An antibody Fv against an HTH domain-containing protein

The starting design was an antibody Fv modelled against a largely helical, arginine-rich surface of an HTH domain-containing protein, with both VH and VL in contact. All structures and binding outcomes were computed, reflecting predicted interface quality without experimental support. Residues are numbered sequentially along each chain.

Target sequence: MAPSPRSRSAERLVDIIIALHRNGSVNRRDLMQKFGITERTVYRDLQALSPIIEHDGKGRYQLLPAYQTCRCVHCPEANDETPQR

Starting design: VH: QVQLQQSGPRLVRPSQTLSLTCAISGDSVTKADASWSWIRQSPSRGLEWLGRTLYDGKWYNDYAVSVKSRITVNPDTSRNQFTLQLNSVTPEDTALYYCARGEFIISLGILVESDYWGQGTLVTVSS VL: QSALTQPASVSGSPGQSITISCTGTSSDGEEIDIGNWYQQHPDKAPKVLLYEASERPSGVSSRFSGSKSGNTASLTISGLQAEDQADYHCSSDLTDIGMVFGGGTKLTVL

In silico complex, binder last:
């Protein structure tokens, strides 16, 4: 069964997230080349990922610090040495 | 308002380098959400995008595959302009050359390539 | 390699509506995003008419509208006026091989 346009977009976003974890950062040209997509599609993807990424000011995008140190199974929680309400 | 003013020679001999300049007013060549392109127009090929330069933390260039081996687009931040160099020209490079600005609005996912254009420079390549 | 195909010419009478198509093809089977439409009057630079297939910049008449389905974009001009007589170009978004324009469509208002 051929994937729908929505399925292809979701698969690409997952692949970008994987690349961010494996490589630390991505840039527009790498994404355009890797996925065979337009610059506009790259900006839309990065906008969709904006809750978890930041621009480094030098043309690359990286995961926000909170997501760089967390594996999905073991996401950060309150520190045991610092009681929190 | 953004304005683009072109200058450069109108006659170039075969095998030489075509050089054009685009001066920018009302905007900066280093504007992070803008790109600066060269486009040409001829009866045989219509509009043809040649390449661009843009600043996004550093300078990047993108060039059309058809001219990639011969083209250079350079910014000049001190004069607020950008240039086209096209090497080894032939009569097939005769065209009306335009410079243009593109605008990106990343927060809205908007990209408008070539929203402001220069006046055009007809360049003839002949002996 | 990618190409955008437009009809060479279209014509209409004042007050009528016309539609100009732009169809993308790619030798690799890749999706081609047709993003922009440009209007070009004789001896003038092109002027952006629509972006993102259907969005109008400030100052562009609502008589100009656009749509896209698959690899085909359409520009519709309603209520034709004499000043609409011009060349109309579509363009793709930028890719790693560059940006492409359609061959252009000459609109004649009869």
């Amino acid at each position: 069964m051929a994937p729908s346009p929505r399925s292809r977009s979701a698969e690409r976003l997952v692949d970008i997230i994987i690349a961010l974890h494996r490589n630390g950062s991505v840039n527009r040209r790498d994404l355009m080349q890797k996925f065979g997509i337009t610059e506009r599609t790259v900006y839309r993807d990065l906008q969709a990922l904006s809750p978890i990424i930041e621009h480094d000011g030098k043309g690359r995008y990286q995961l926000l610090p909170a997501y760089q140190t967390c594996r999905c199974v073991h996401c950060p929680e309150a520190n045991d040495e610092t009681p929190q309400r | 308002q953004v304005q683009l003013q072109q200058s450069g020679p109108r006659l170039v001999r075969p095998s030489q380098t075509l050089s054009l300049t685009c001066a920018i007013s009302g905007d900066s060549v280093t504007k992070a959400d803008a790109s600066w392109s060269w486009i040409r127009q001829s009866p045989s090929r219509g509009l043809e995008w040649l390449g661009r330069t843009l600043y996004d933390g550093k300078w990047y260039n993108d060039y059309a595959v058809s001219v990639k081996s011969r083209i250079t687009v350079n910014p000049d931040t001190s004069r607020n302009q950008f240039t086209l160099q096209l090497n080894s020209v032939t009569p097939e490079d005769t065209a009306l050359y335009y410079c243009a600005r593109g605008e990106f609005i990343i927060s809205l996912g908007i990209l408008v390539e070539s929203d402001y254009w220069g006046q055009g420079t007809l360049v003839t390549v002949s002996s | 390699q990618s190409a955008l195909t437009q009809p060479a010419s279209v014509s209409g009478s004042p007050g009528q509506s016309i539609t100009i198509s732009c169809t993308g093809t790619s030798s690799d089977g890749e999706e081609i995003d047709i993003g922009n439409w440009y209007q070009q009057h004789p001896d003038k630079a092109p002027k952006v008419l629509l972006y993102e297939a259907s969005e109008r910049p400030s100052g562009v008449s609502s008589r100009f509208s656009g749509s896209k389905s698959g690899n085909t974009a359409s520009l519709t001009i309603s209520g034709l006026q004499a000043e609409d007589q011009a060349d109309y170009h579509c363009s793709s978004d930028l890719t790693d091989i560059g940006m492409v324009f359609g061959g252009g469509t000459k609109l004649t208002v009869l």

VH Asp56, Asp62 and Arg52 formed salt bridges with target Arg28, Arg29 and Glu39, respectively, while VH Phe104 and Ile106 lay against target Tyr43. VL Asp93 and Glu52 paired with target Arg40 and Arg44. Each mutant was compared with the template, the leading design at that point.

VL G35P left predicted binding about the same and was not retained. The CDR-L1 glycine had grazed target Arg40, but the mutant could not be placed reliably, so contacts did not explain the result.

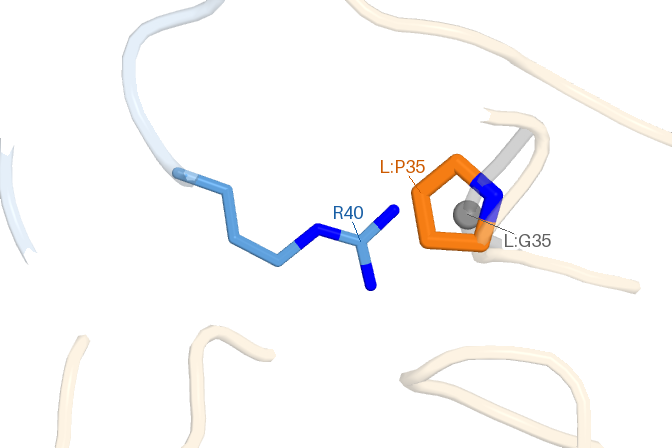
VL G35P near target Arg40, with the old residue gray, the new one orange and target residues blue. Only one of the repeated predictions is pictured each time, with dashes for its possible hydrogen bonds; the text counts only contacts that most of the models share.

VH L108H, in CDR-H3, also finished level in the prediction and was set aside. Both side chains only brushed target Gln47, although VH Phe104 lost contact with target Glu39, and VH Ile106 with target Tyr43.

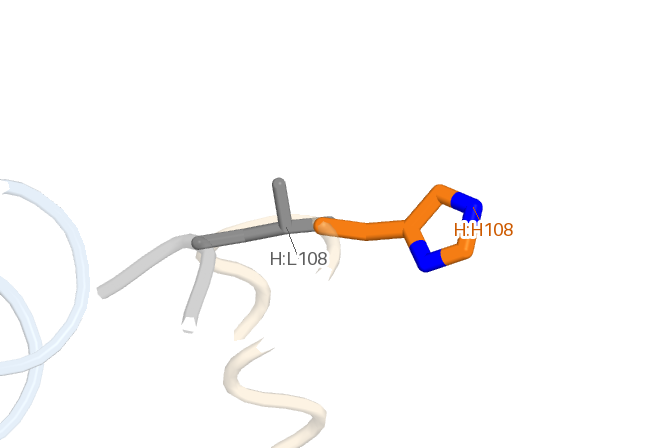
VH L108H, with no target residue near enough to draw.

VH L54Y with VL G35T was disfavored by the calculation. VH Leu54, in CDR-H2, had made marginal contact with target Arg28, as had VL Gly35 with target Arg40. The mutant had no dependable pose, leaving the cause unclear.

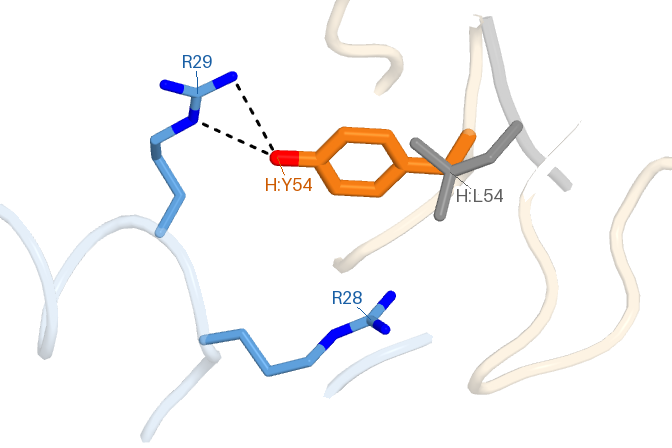
VH L54Y beside target Arg28 and Arg29.

With VH V112I and VL T95V, predicted affinity rose sharply, and this mutant became the template. Neither residue at VH 112 touched the target consistently. In CDR-L3, threonine had met only target Thr38, whereas valine also reached Gly36 and Ile37. Exchanging a hydroxyl for a methyl plausibly improved packing against this loop, though the substitutions were not tested separately. CDR-H1 also gained contacts with target Arg28, His55 and Lys58, while VL Asp93 lost its salt bridge.

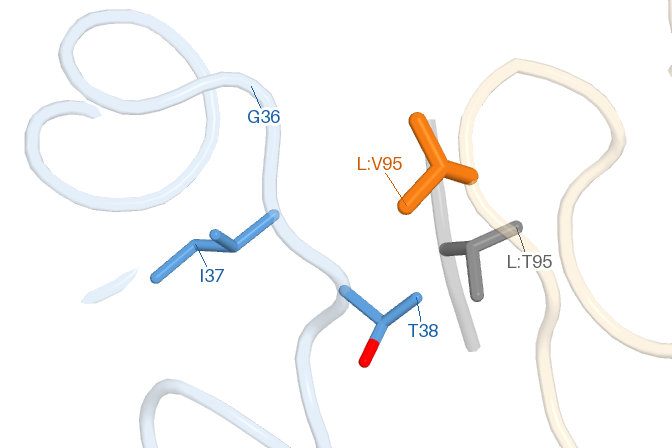
VL T95V beside target Gly36, Ile37 and Thr38.

VH I110E with VL G35D came out far behind in the prediction. VH Ile110 had made a backbone hydrogen bond with target Tyr43, and VL Gly35 had skimmed target Arg40. No reliable pose emerged, suggesting that a basic surface does not welcome added acids everywhere.

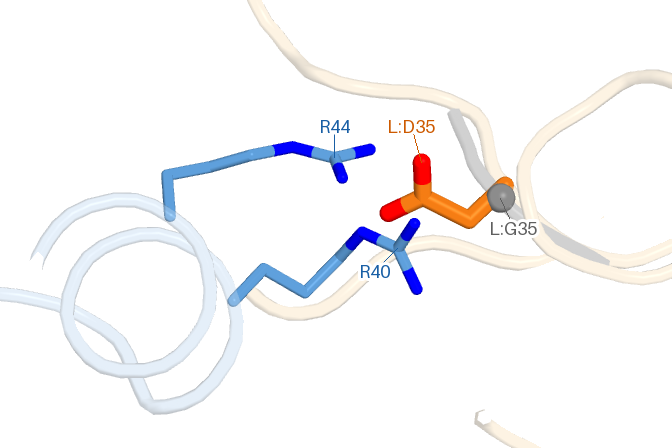
VL G35D with target Arg40 and Arg44.

Combining VH F104V and VL D33Y made the modelled interaction much weaker. The CDR-H3 phenylalanine had nestled among target Arg28, Glu39, Val42, Tyr43, Leu46 and Tyr61, and the CDR-L1 aspartate had formed salt bridges with target Arg40 and Arg44. The mutant's placement was uncertain, but losing the broad aromatic surface, the negative charge or both could account for the drop.

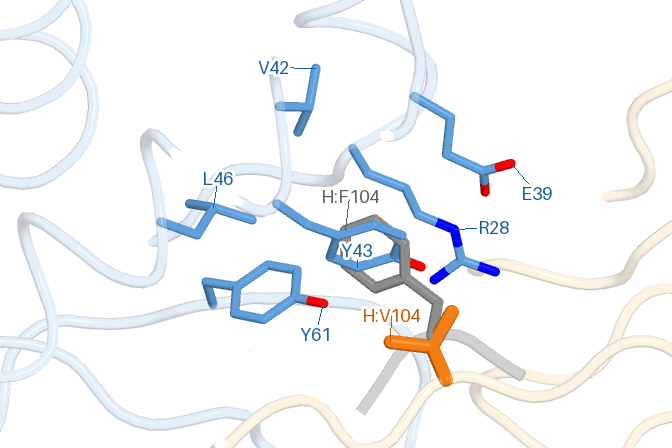
VH F104V among target Arg28, Glu39, Val42, Tyr43, Leu46 and Tyr61.

VH L54Y with VL G35T, repeated on the template carrying V112I and T95V, was predicted to improve binding and was carried forward. Leucine had rested against target Arg28 and Arg29; tyrosine kept the former contact and hydrogen-bonded to the latter. Threonine turned glycine's glancing contact with target Arg40 into packing and a hydrogen bond. Hydroxyl groups can accept hydrogen bonds from arginine, but this pair's earlier failure suggested that the benefit depended on how the Fv was seated.

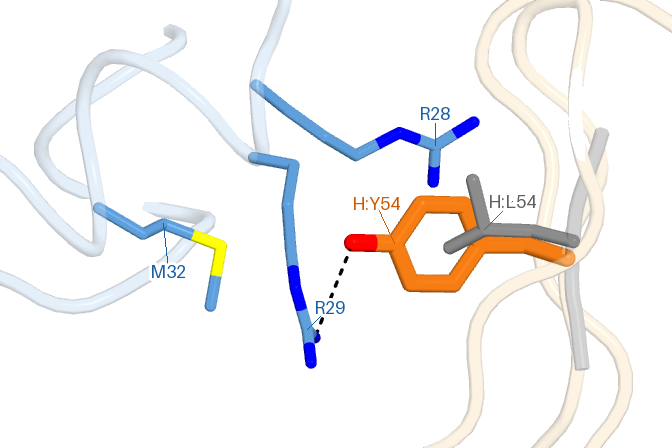
VH L54Y with target Arg28, Arg29 and Met32.

Predicted affinity fell with VL D33I and T35S. Serine preserved threonine's contacts with target Arg40, whereas isoleucine replaced a salt bridge to target Arg44 with packing against both arginines. The lost charge seemed the likelier cause, though neither substitution was isolated.

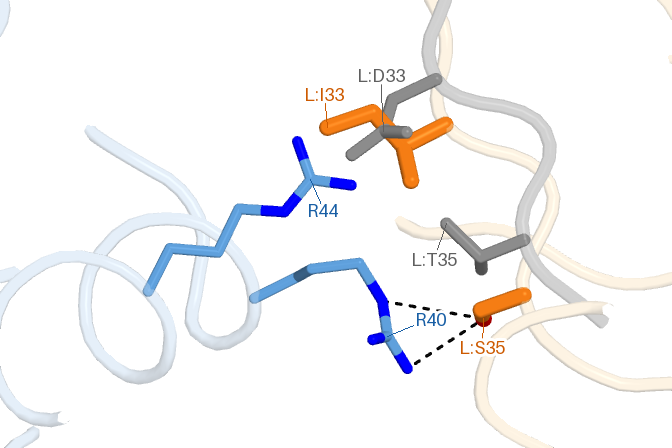
VL T35S and D33I beside target Arg40 and Arg44.

VH I110Q came out ahead in the prediction and became the template. Isoleucine by then had no persistent target contact, and glutamine only grazed target Gln47. The gain may have come through neighboring CDR-H3 residues: Gly109 acquired a backbone hydrogen bond to target Gln47, Leu111 met target Tyr43, and Phe104 reached target Arg40, although some other contacts were lost.

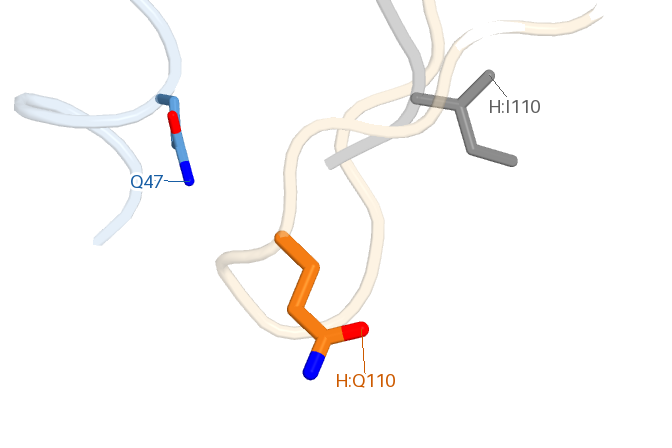
VH I110Q near target Gln47.

VH S35T was predicted to impair binding severely. The CDR-H1 serine had lightly touched target Arg28 and Glu39, while threonine held no stable contact, and nearby VH Asp33 lost interactions with target Tyr43 and His55. The added methyl may have displaced the loop.

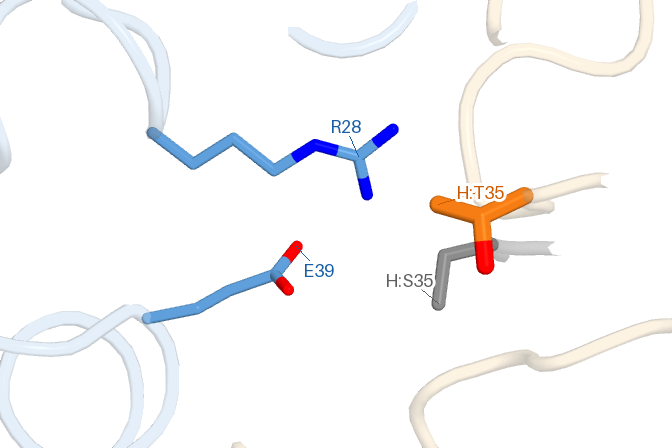
VH S35T with target Arg28 and Glu39.

VH S114K made little difference to predicted affinity, and the template stood. Neither serine nor lysine engaged the target steadily from this CDR-H3 position.

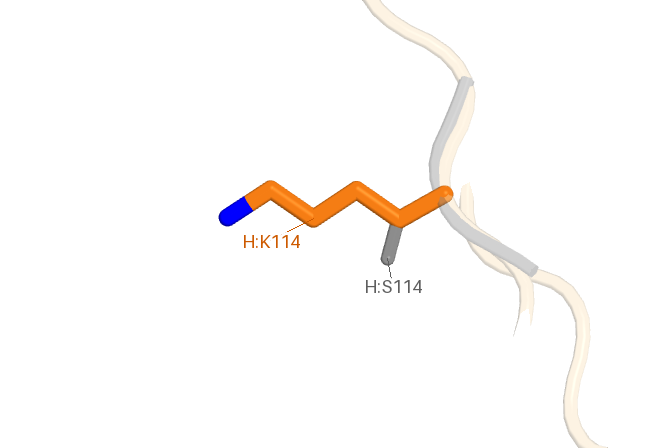
VH S114K, with no target residue within drawing range.

The calculation strongly disfavored VH A32L with VL D93G. The alanine had lain against target Lys58, and the aspartate had touched target Thr38 and regained its salt bridge to Arg40. Crowding in CDR-H1 and lost charge pairing in CDR-L3 were both plausible, but the mutant gave no trustworthy pose.

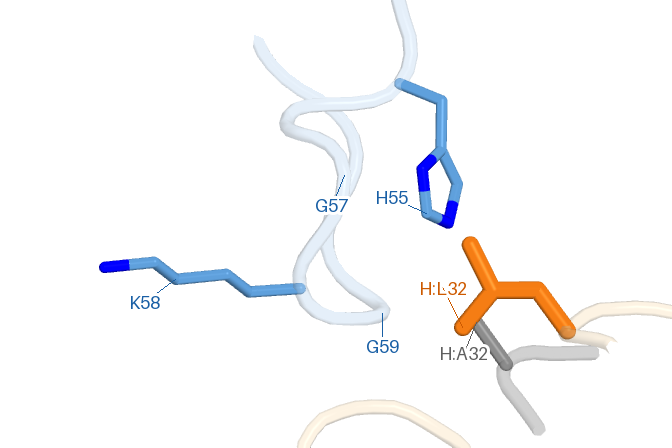
VH A32L near target His55, Gly57, Lys58 and Gly59.

The modelled interaction grew weaker with VL T35D and V95T. Aspartate scarcely reached target Arg40 despite its complementary charge, giving up threonine's hydrogen bond. The reversion at VL 95 kept target Thr38 but lost Gly36 and Ile37. Either loss could have contributed.

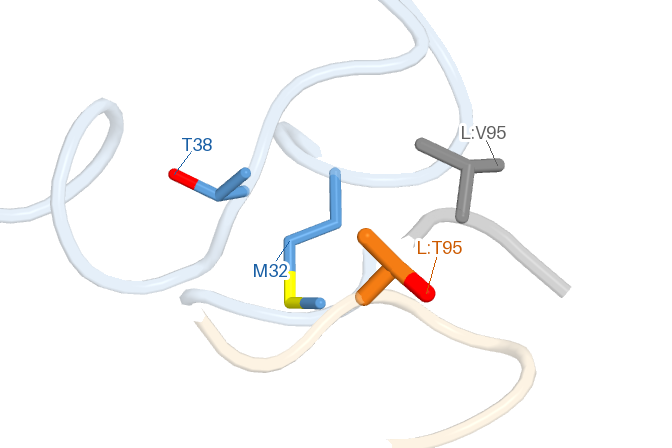
VL V95T with target Met32 and Thr38.

VL I32V was essentially neutral in the calculation and was not adopted. Neither side chain at this CDR-L1 position made lasting contact with the target.

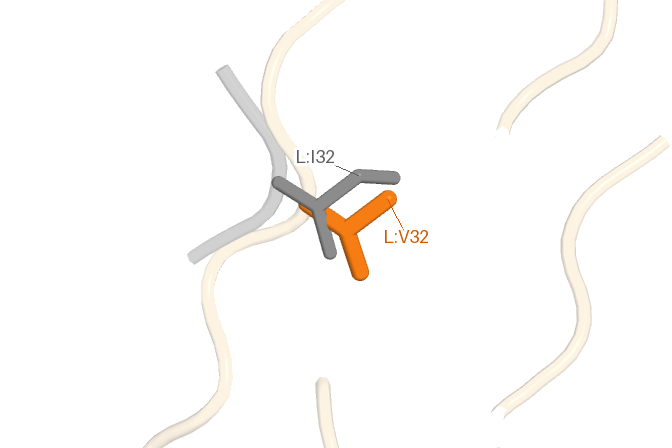
VL I32V, with no target residue close enough to show.

VH S35T together with VL L94D lowered predicted affinity steeply. The serine had bordered target Arg28 and Glu39, the leucine had brushed target Thr38, and the mutant could not be positioned with confidence. Because S35T alone had caused a large fall, the effect of L94D remained unknown.

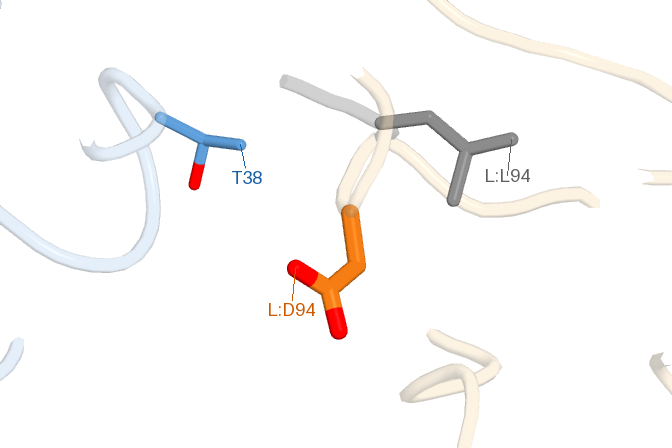
VL L94D near target Thr38.

VH Y54R with VL N36H fell far behind in the prediction. The tyrosine had contacted target Arg28 and hydrogen-bonded to Arg29, while the asparagine had hydrogen-bonded to target Arg40. No credible pose was found; repulsion between arginines or disruption of either hydrogen bond might have been responsible.

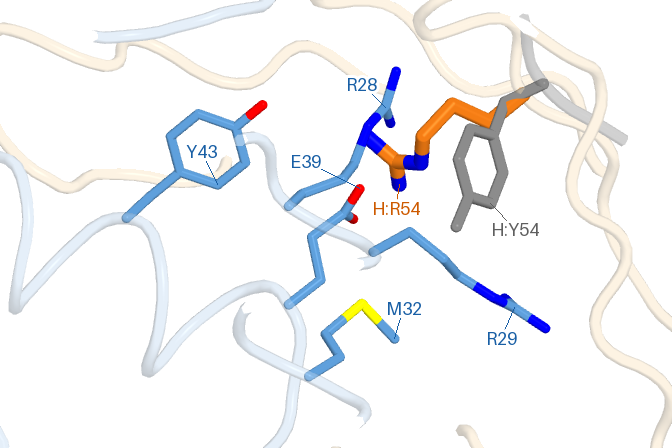
VH Y54R with target Arg28, Arg29, Met32, Glu39 and Tyr43.

The best design overall carried VH L54Y, I110Q and V112I with VL G35T and T95V. It came out far ahead of the start in the prediction, with a confidently modelled interface.

Final design: VH: QVQLQQSGPRLVRPSQTLSLTCAISGDSVTKADASWSWIRQSPSRGLEWLGRTYYDGKWYNDYAVSVKSRITVNPDTSRNQFTLQLNSVTPEDTALYYCARGEFIISLGQLIESDYWGQGTLVTVSS VL: QSALTQPASVSGSPGQSITISCTGTSSDGEEIDITNWYQQHPDKAPKVLLYEASERPSGVSSRFSGSKSGNTASLTISGLQAEDQADYHCSSDLVDIGMVFGGGTKLTVL

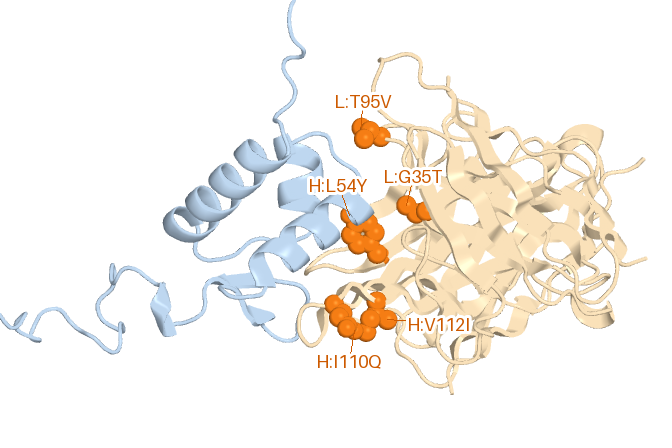
The final complex, with the target pale blue, the binder pale orange and side chains differing from the start as orange spheres.

Against this target, the predictions favored a binder that met the arginines with well-placed acids and neutral hydrogen-bonding groups. VH Asp56, Asp62 and Tyr54 served target Arg28 and Arg29, while VL Asp33, Glu52, Asp93, Thr35 and Asn36, with VH Glu113, served target Arg40 and Arg44. Aromatic and aliphatic side chains at VH 104, 106 and 111 covered the helix around target Tyr43, with glutamine preferred at VH 110, and a nonpolar valine at VL 95 covered the target loop from Gly36 to Thr38.

The calculation argued most directly against enlarging VH Ser35 to threonine. On the less certain evidence of paired substitutions, it also disfavored shrinking VH Phe104, removing the acids at VL 33 or 93, adding acids at VL 35 or VH 110, and placing arginine at VH 54.